# Substitutions in a minibinder against L-asparaginase 1

The target is bacterial L-asparaginase 1, an enzyme that hydrolyzes asparagine.

Target sequence: MRHLTLITTGGTIEKTFNESSGAMENTHSVLPRMLRRIRLVDTRVNVIELMSKDSLLMTDDDRRRIADAVHAAGGGPGLVTESTGIVVLHGTDTLALTGEALHARFPEPRVPIILTGAMRPFEMTRSDALQNLTESLFAAGVLGPGVYCVAHGRALPFPGVEKDREARTFARRAGA

The site consists of a target strand and the helices and loops beside it. The binder, a 63-residue minibinder, meets it mainly with three strands.

Starting binder sequence: MKVTPFNSYDQDDNYTLRIIVERVDPETGEETIRGFYKPLSPDERKSDFSDEFLREIAEEVLG

This is the structural model for those sequences.
């Protein structure tokens, strides 16, 4: 049985693109709809709605709150944990800053700690949101302990991950 | 001691009670962070749990 903790922080991956239907507010993100489309065997997922912020507006305190939630879910050393893997849903613009902060805080984590996000919202044609969520949930059960960015068919270990804005994806820093 | 409750749910969109408990030992500066998790029945909400009740859980989790 895999026990996964999903920590949501905002970003395109969990937002509906069309907010014009605001007459019916959803108290959750689009994430429950995405999870219903993913078949997970022998897996328990607990979602924590930690914050909902544009990653460009995140402060050092916001990233500390993320690290504390990761620690409490069992990503830190010396904790007895129910989680076998941790996935952080994050806006893509500063995802790499949070990943570096998590790597610095947890140089030897007990479980895989994965950050992911989306370039296009779930409801748009050719969205990467469901893909990246699905890949991250899979990766959390197969990767060894560490901090990773998982998106677009790749798992990139920290440190040394950055957003390639021209390619609209993530990459390892040259020479890393 | 700081106790932070969260909106949380499982993959089937059932509510869960999730809290994070933090304590810094004032003498040693040692930081302790623990999590607590409880599935909720359909009739239960996070708001049904008083601050006093959450503090009692936090004390048990910290030891």

The binder's first strand and the following loop pair with the backbone of target V45, V47 and E49, while its second and third strands reach the helix carrying target D68 to A73. Every structure and outcome here is a prediction from a modeled interface, not a measurement. Each round alters the running best, initially the starting design, and is compared with it.

## Round 1: N7H, Y9Q, Y37T

Q: What happens with N7H and Y9Q in the binder's first strand and Y37T in its third?

A: Predicted affinity falls, so the starting design stays. Binder N7 originally lies against target E49, binder Y9 against target P32, V47 and E49, and binder Y37 against target N46. The variant cannot be placed reliably, so its contacts offer no explanation.

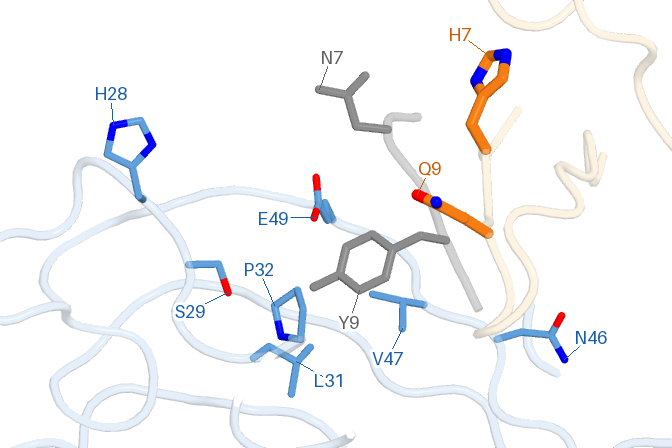
Binder Y9Q and N7H, with old side chains in gray, new ones in orange and target residues including P32, V47 and E49 in blue. Dashes in these pictures mark polar contacts in a single prediction; only those that persist from model to model count as bonds in the text.

## Round 2: D13G, R18F, E56K

Q: How does the binder fare with second-strand D13G and R18F, plus E56K in its helix?

A: It outperforms the start by a wide margin in silico, and all three substitutions carry forward. Binder R18 hydrogen-bonds to target N46 and touches I48, whereas F18 nestles among target I48, A72 and A73. An aromatic ring plausibly suits this nonpolar patch, though the round does not isolate it. Binder G13 gives up contact with target P32, and binder position 56 makes no lasting contact either way.

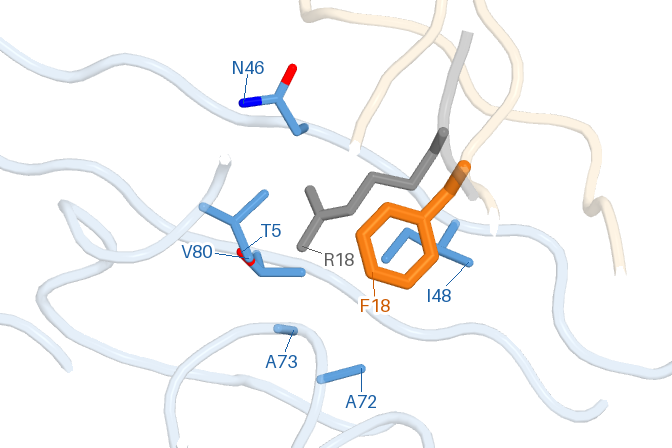
Binder R18F with target residues including N46, I48, A72 and A73.

## Round 3: N7L, Y37F

Q: What follows when N7L and Y37F remove polar groups from the binder's first and third strands?

A: Predicted affinity falls sharply, and neither is kept. Binder L7 preserves the backbone hydrogen bond to target E49, and binder F37 still meets target N46 and I48. These unchanged contacts do not explain the loss.

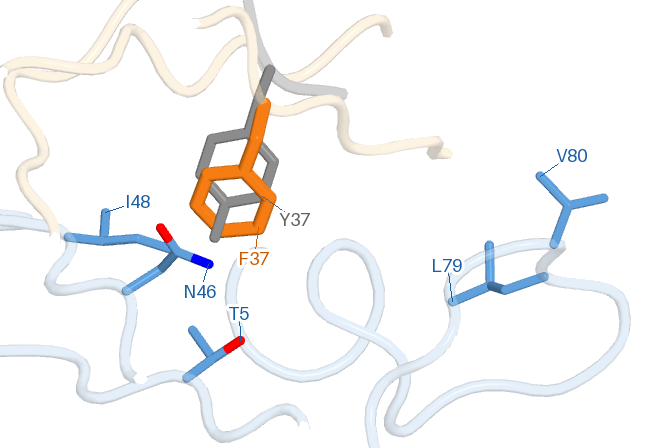
Binder Y37F with target residues including N46, I48 and L79.

## Round 4: F18V

Q: What does F18V, a smaller hydrophobic residue in the binder's second strand, do?

A: The variant greatly underperforms in silico, so F18 stays. Valine retains contact with target I48 but no longer reaches A72 or A73. The position appears to need enough bulk to span the target's strand and helix.

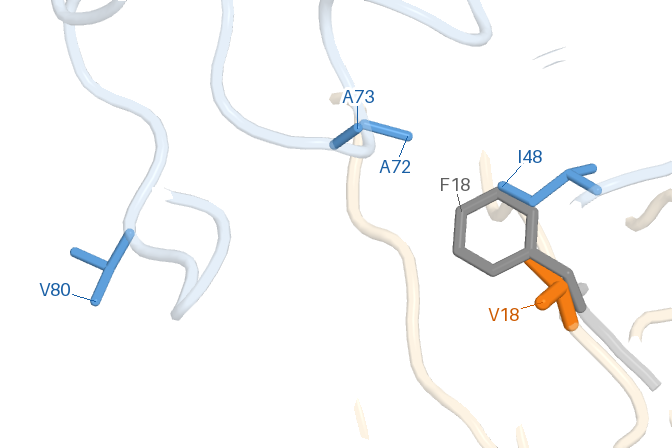
Binder F18V with target I48, A72, A73 and V80.

## Round 5: S8A, Y9L, I33L

Q: How do first-strand S8A and Y9L work alongside third-strand I33L?

A: Predicted affinity falls steeply, and the set is dropped. Binder L9 keeps its backbone bond to target V47 but loses the ring's packing against P32, V47 and E49. Binder A8 only grazes the target strand, while binder L33 loses a hydrogen bond to target H71 and gains contact with A72. Any of the three could contribute.

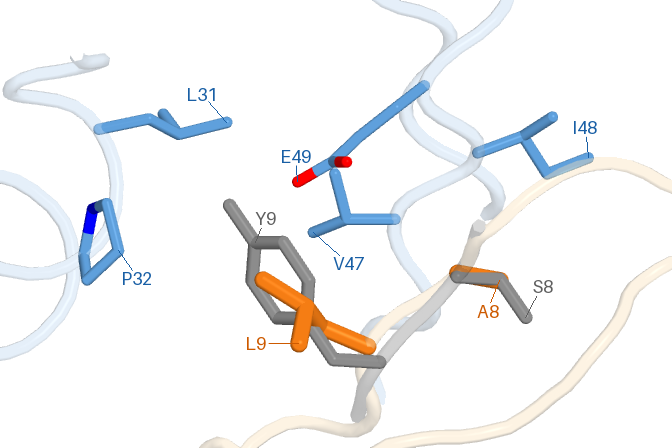
Binder Y9L and S8A with target residues including P32, V47, I48 and E49.

## Round 6: Y9I

Q: What is the effect of Y9I alone in the binder's first strand?

A: There is a large fall in predicted affinity, and Y9 stays. The backbone bond to target V47 survives, but packing against target P32, V47 and E49 disappears, as does binder Q11's packing against target V45. A branched aliphatic side chain apparently cannot replace the broad ring.

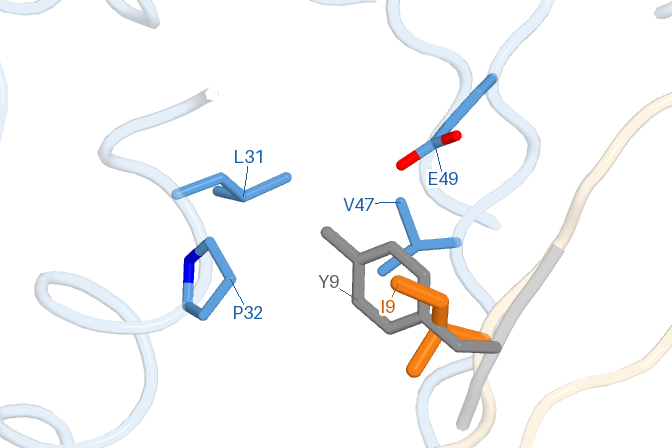
Binder Y9I with target L31, P32, V47 and E49.

## Round 7: Y9S

Q: What if Y9S puts a small polar residue at the same position?

A: It underperforms the running best in silico and is set aside. Serine likewise keeps only the backbone bond to target V47, again suggesting that the ring's packing matters. The loss is milder than with isoleucine, perhaps because binder Q11 keeps its contacts.

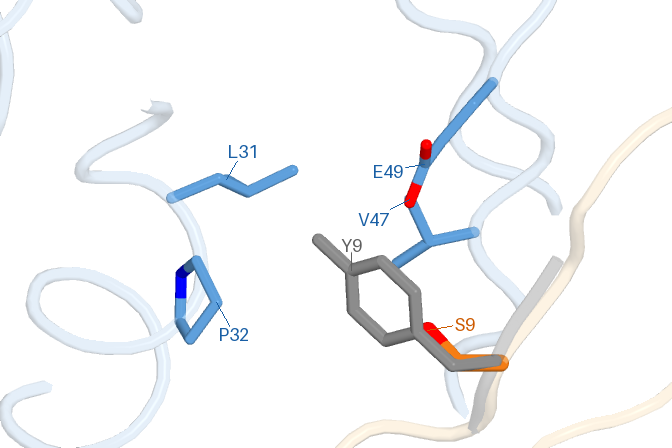
Binder Y9S with target L31, P32, V47 and E49.

## Round 8: F53E

Q: How does the binder respond to F53E, which puts a charge in its helix?

A: Predicted affinity holds about level, and the running best keeps F53. Neither side chain makes lasting contact with the target, which probably explains why so large a chemical change matters little.

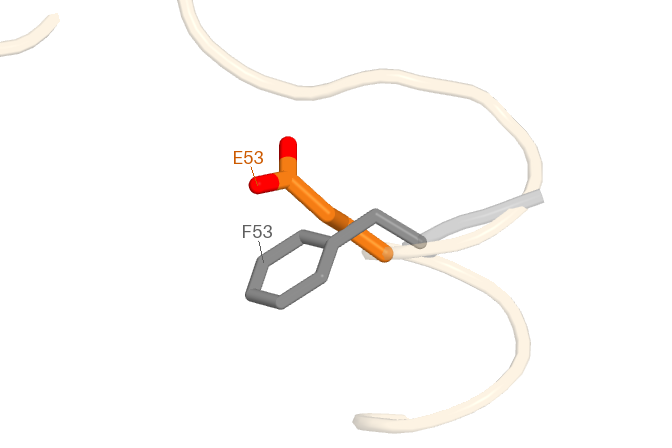
Binder F53E, with no target residue near enough to show.

## Round 9: I33R, R34F, Y37L

Q: What comes of changing the binder's third strand with I33R, R34F and Y37L?

A: The design underperforms heavily in silico and is discarded. Binder R33 forms a salt bridge with target D68, replacing isoleucine's contacts with D68 and H71. Binder position 34 loses target P77, position 37 loses target I48, and binder I20 leaves target A69 and A72. The salt bridge and new first-strand contacts seem not to repay the lost packing.

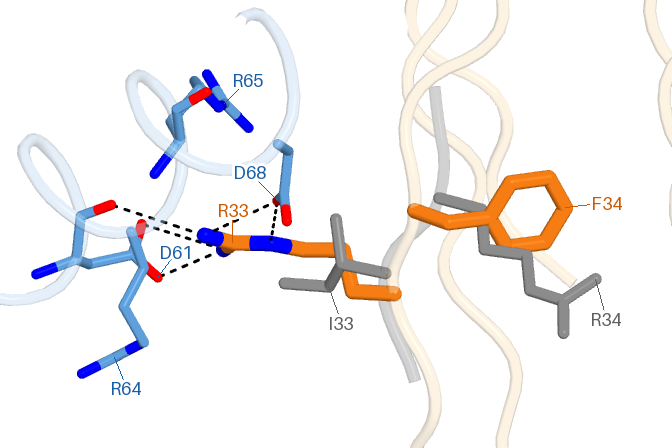
Binder I33R and R34F, with the old binder overlaid on the new pose, beside target D61, R64, R65 and D68.

## Round 10: T16S

Q: What does T16S do by removing a methyl group from the binder's second strand?

A: Predicted affinity rises, and S16 joins the running best. Neither residue contacts the target consistently. Elsewhere, binder S8 trades packing against target I48 for a hydrogen bond to the backbone of target V47. The benefit may be indirect, but the contacts do not settle its cause.

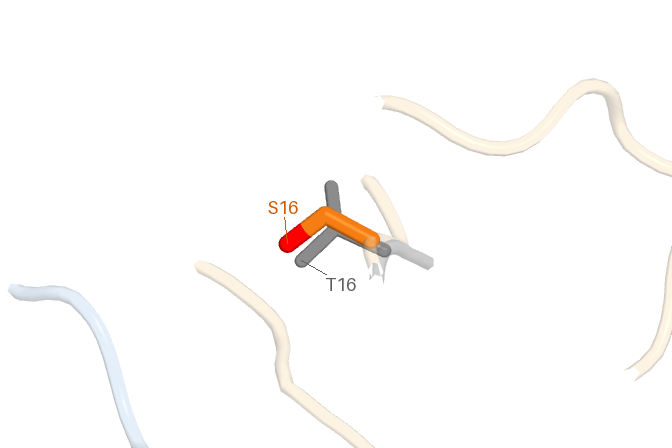
Binder T16S, with no target residue near enough to show.

## Round 11: Q11N, I19V, K46L

Q: Where do the loop substitutions Q11N and K46L, with second-strand I19V, leave the binder?

A: It roughly matches the running best in silico, and none is adopted. Binder N11 reproduces glutamine's hydrogen bonds to the backbone of target T43 and V45 and its packing against R44 and V45, so the shorter amide seems sufficient. Binder positions 19 and 46 remain without stable target contacts.

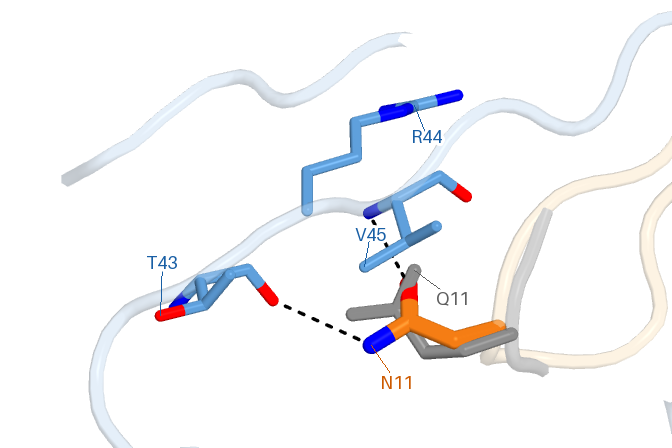
Binder Q11N with target T43, R44 and V45.

## Round 12: Y9M, Y37I

Q: What happens when Y9M and Y37I replace tyrosines in the binder's first and third strands?

A: Predicted affinity falls markedly, so both tyrosines stay. Binder M9 still reaches target P32 and keeps its backbone bond, but loses packing against target V47 and E49. Binder I37 only brushes target N46. Reduced coverage at either position could account for the result.

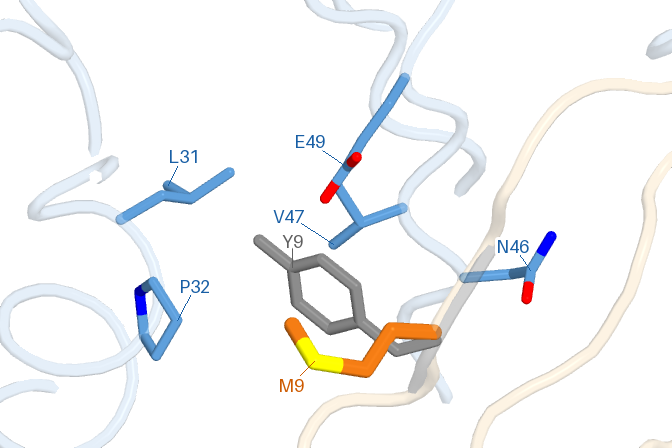
Binder Y9M with target residues including P32, V47 and E49.

## Round 13: F6I

Q: How does F6I, early in the binder's first strand, compare?

A: Predicted affinity is essentially unchanged, and F6 is retained. Isoleucine covers target I48 and L50 as phenylalanine does and adds E49, although binder S8 and I33 lose hydrogen bonds. An aliphatic side chain appears adequate here.

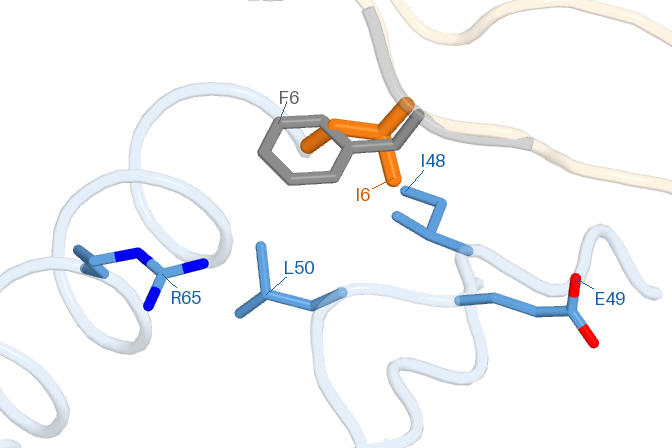
Binder F6I with target I48, E49, L50 and R65.

## Round 14: G35V

Q: What results when G35V adds a side chain to the binder's third strand?

A: In silico, the variant underperforms by a large margin, so G35 stays. Glycine skims target A72, and valine rests against it. However, binder F18 loses target A73 and binder I20 loses target A69. The added bulk may prop the sheet away from the target helix, outweighing a new salt bridge between binder D10 and target R44.

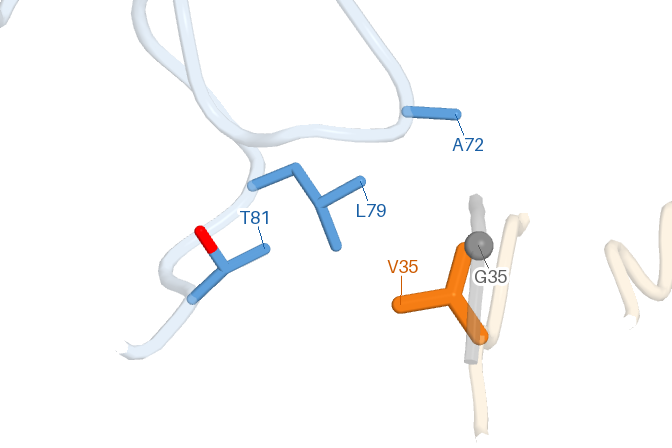
Binder G35V with target A72, L79 and T81.

## Round 15: Y15R, R34E

Q: How does the binder fare with second-strand Y15R and the third-strand charge reversal R34E?

A: It outperforms the running best in silico, and both carry forward. Binder R34 only grazes target A72 and L79, whereas E34 lies against L79 and hydrogen-bonds to its backbone, as a carboxylate can with an amide NH. Binder F36 also gains contact with target L79. This closer fit may explain the gain, though Y15R, which makes no lasting contact, is not tested separately.

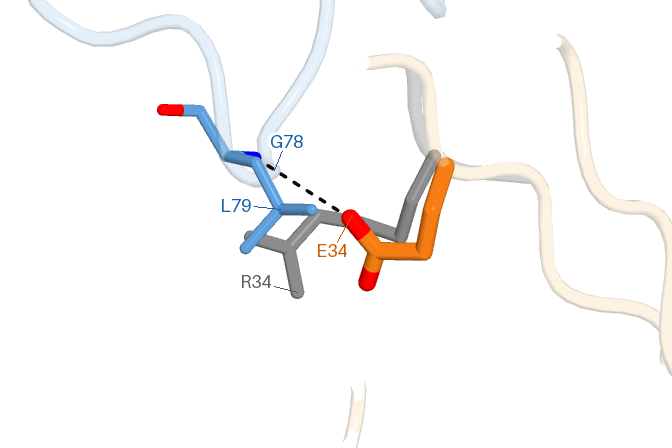
Binder R34E with target G78 and L79.

## Round 16: S8E, Y9V

Q: What do the neighboring first-strand substitutions S8E and Y9V produce?

A: Predicted affinity falls a long way, and neither is kept. Binder E8 exchanges serine's hydrogen bond to target V47 for one to N46 and touches N46 and I48. Binder V9 retains only its backbone bond, while binder I33, E34 and Y37 each lose some packing. The missing ring is a likely contributor, given the single substitutions at position 9.

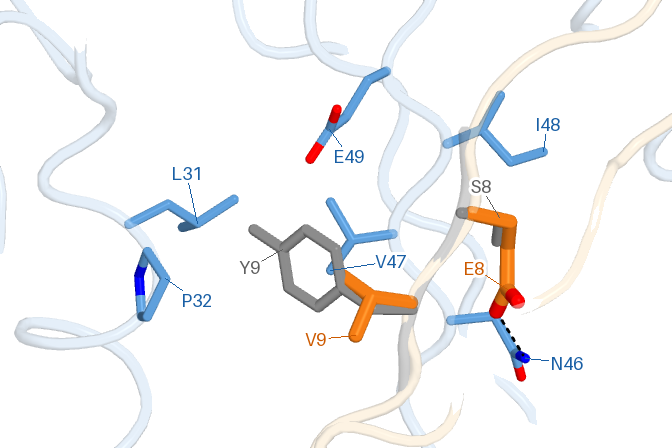
Binder Y9V and S8E with target residues including P32, N46, V47 and I48.

## Round 17: F6Y, D10I, Q11R

Q: What is the outcome of first-strand F6Y and D10I, with Q11R in the following loop?

A: The combination underperforms in silico and is dropped. Binder R11 reaches target L35, I38 and L40 but gives up T43 and R44, while binder I10 settles against target R44. Binder Y6 loses target I48, and binder Y9 loses target P32 and E49. The new contacts seem to come at the expense of first-strand packing.

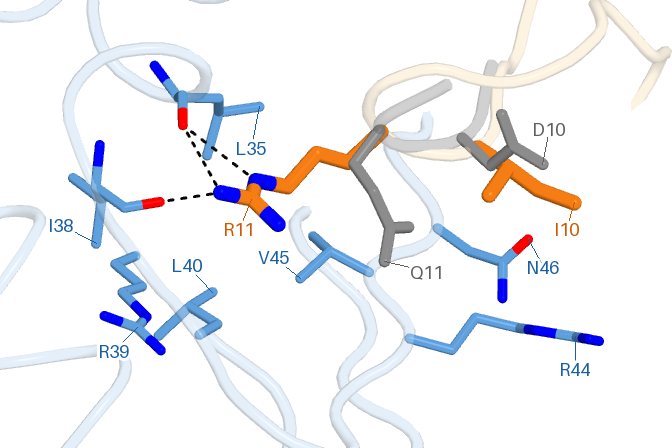
Binder Q11R and D10I with target residues including L35, I38, L40, R44 and V45.

## Round 18: Q11T, E34L

Q: What follows from Q11T in that loop and E34L in the binder's third strand?

A: Predicted affinity falls, leaving the running best unchanged. Binder T11 still pairs with and touches target V45, but lacks the amide's hydrogen bonds to T43 and V45. Binder L34 meets target G78 instead of bonding to L79, and binder F36 also loses that leucine. Lost side-chain hydrogen bonds at either position may be responsible.

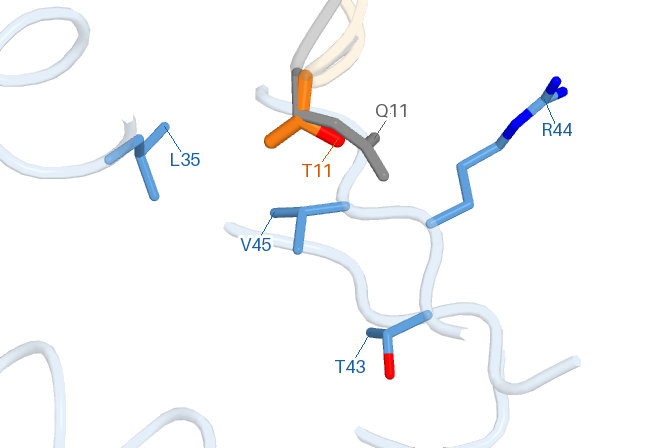
Binder Q11T with target L35, T43, R44 and V45.

## The overall best design

The round 15 design ranks highest: MKVTPFNSYDQDGNRSLFIIVERVDPETGEETIEGFYKPLSPDERKSDFSDEFLRKIAEEVLG

It carries D13G, Y15R, T16S, R18F, R34E and E56K. It far outperforms the start in silico, and its interface is predicted with confidence.

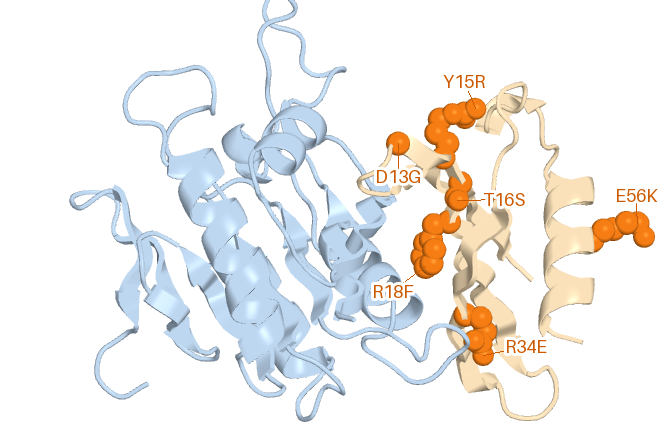
The whole final complex, with the target in pale blue, the binder in pale orange and side chains that differ from the start as orange spheres.

## What this target wants from a binder

The predictions favor backbone pairing along target V45 to E49, reinforced by aromatic side chains. Single substitutions give the clearest support for binder Y9, covering target P32, V47 and E49, and binder F18, bridging target I48 to A72 and A73.

Binder position 6 accepts phenylalanine or isoleucine against target I48 and L50. The favored designs keep hydrophobic I20 and I33 against the target helix, with glycine at binder position 35 and serine at 16. Evidence from combined substitutions, which is less certain, points to an amide at binder position 11 for the backbone of target T43 and V45, glutamate at 34 for target L79, and tyrosine at 37 beside target N46.

The predictions argue against shrinking binder residues 9 or 18, adding bulk at 35, or gaining salt bridges at the cost of packing against the target helix.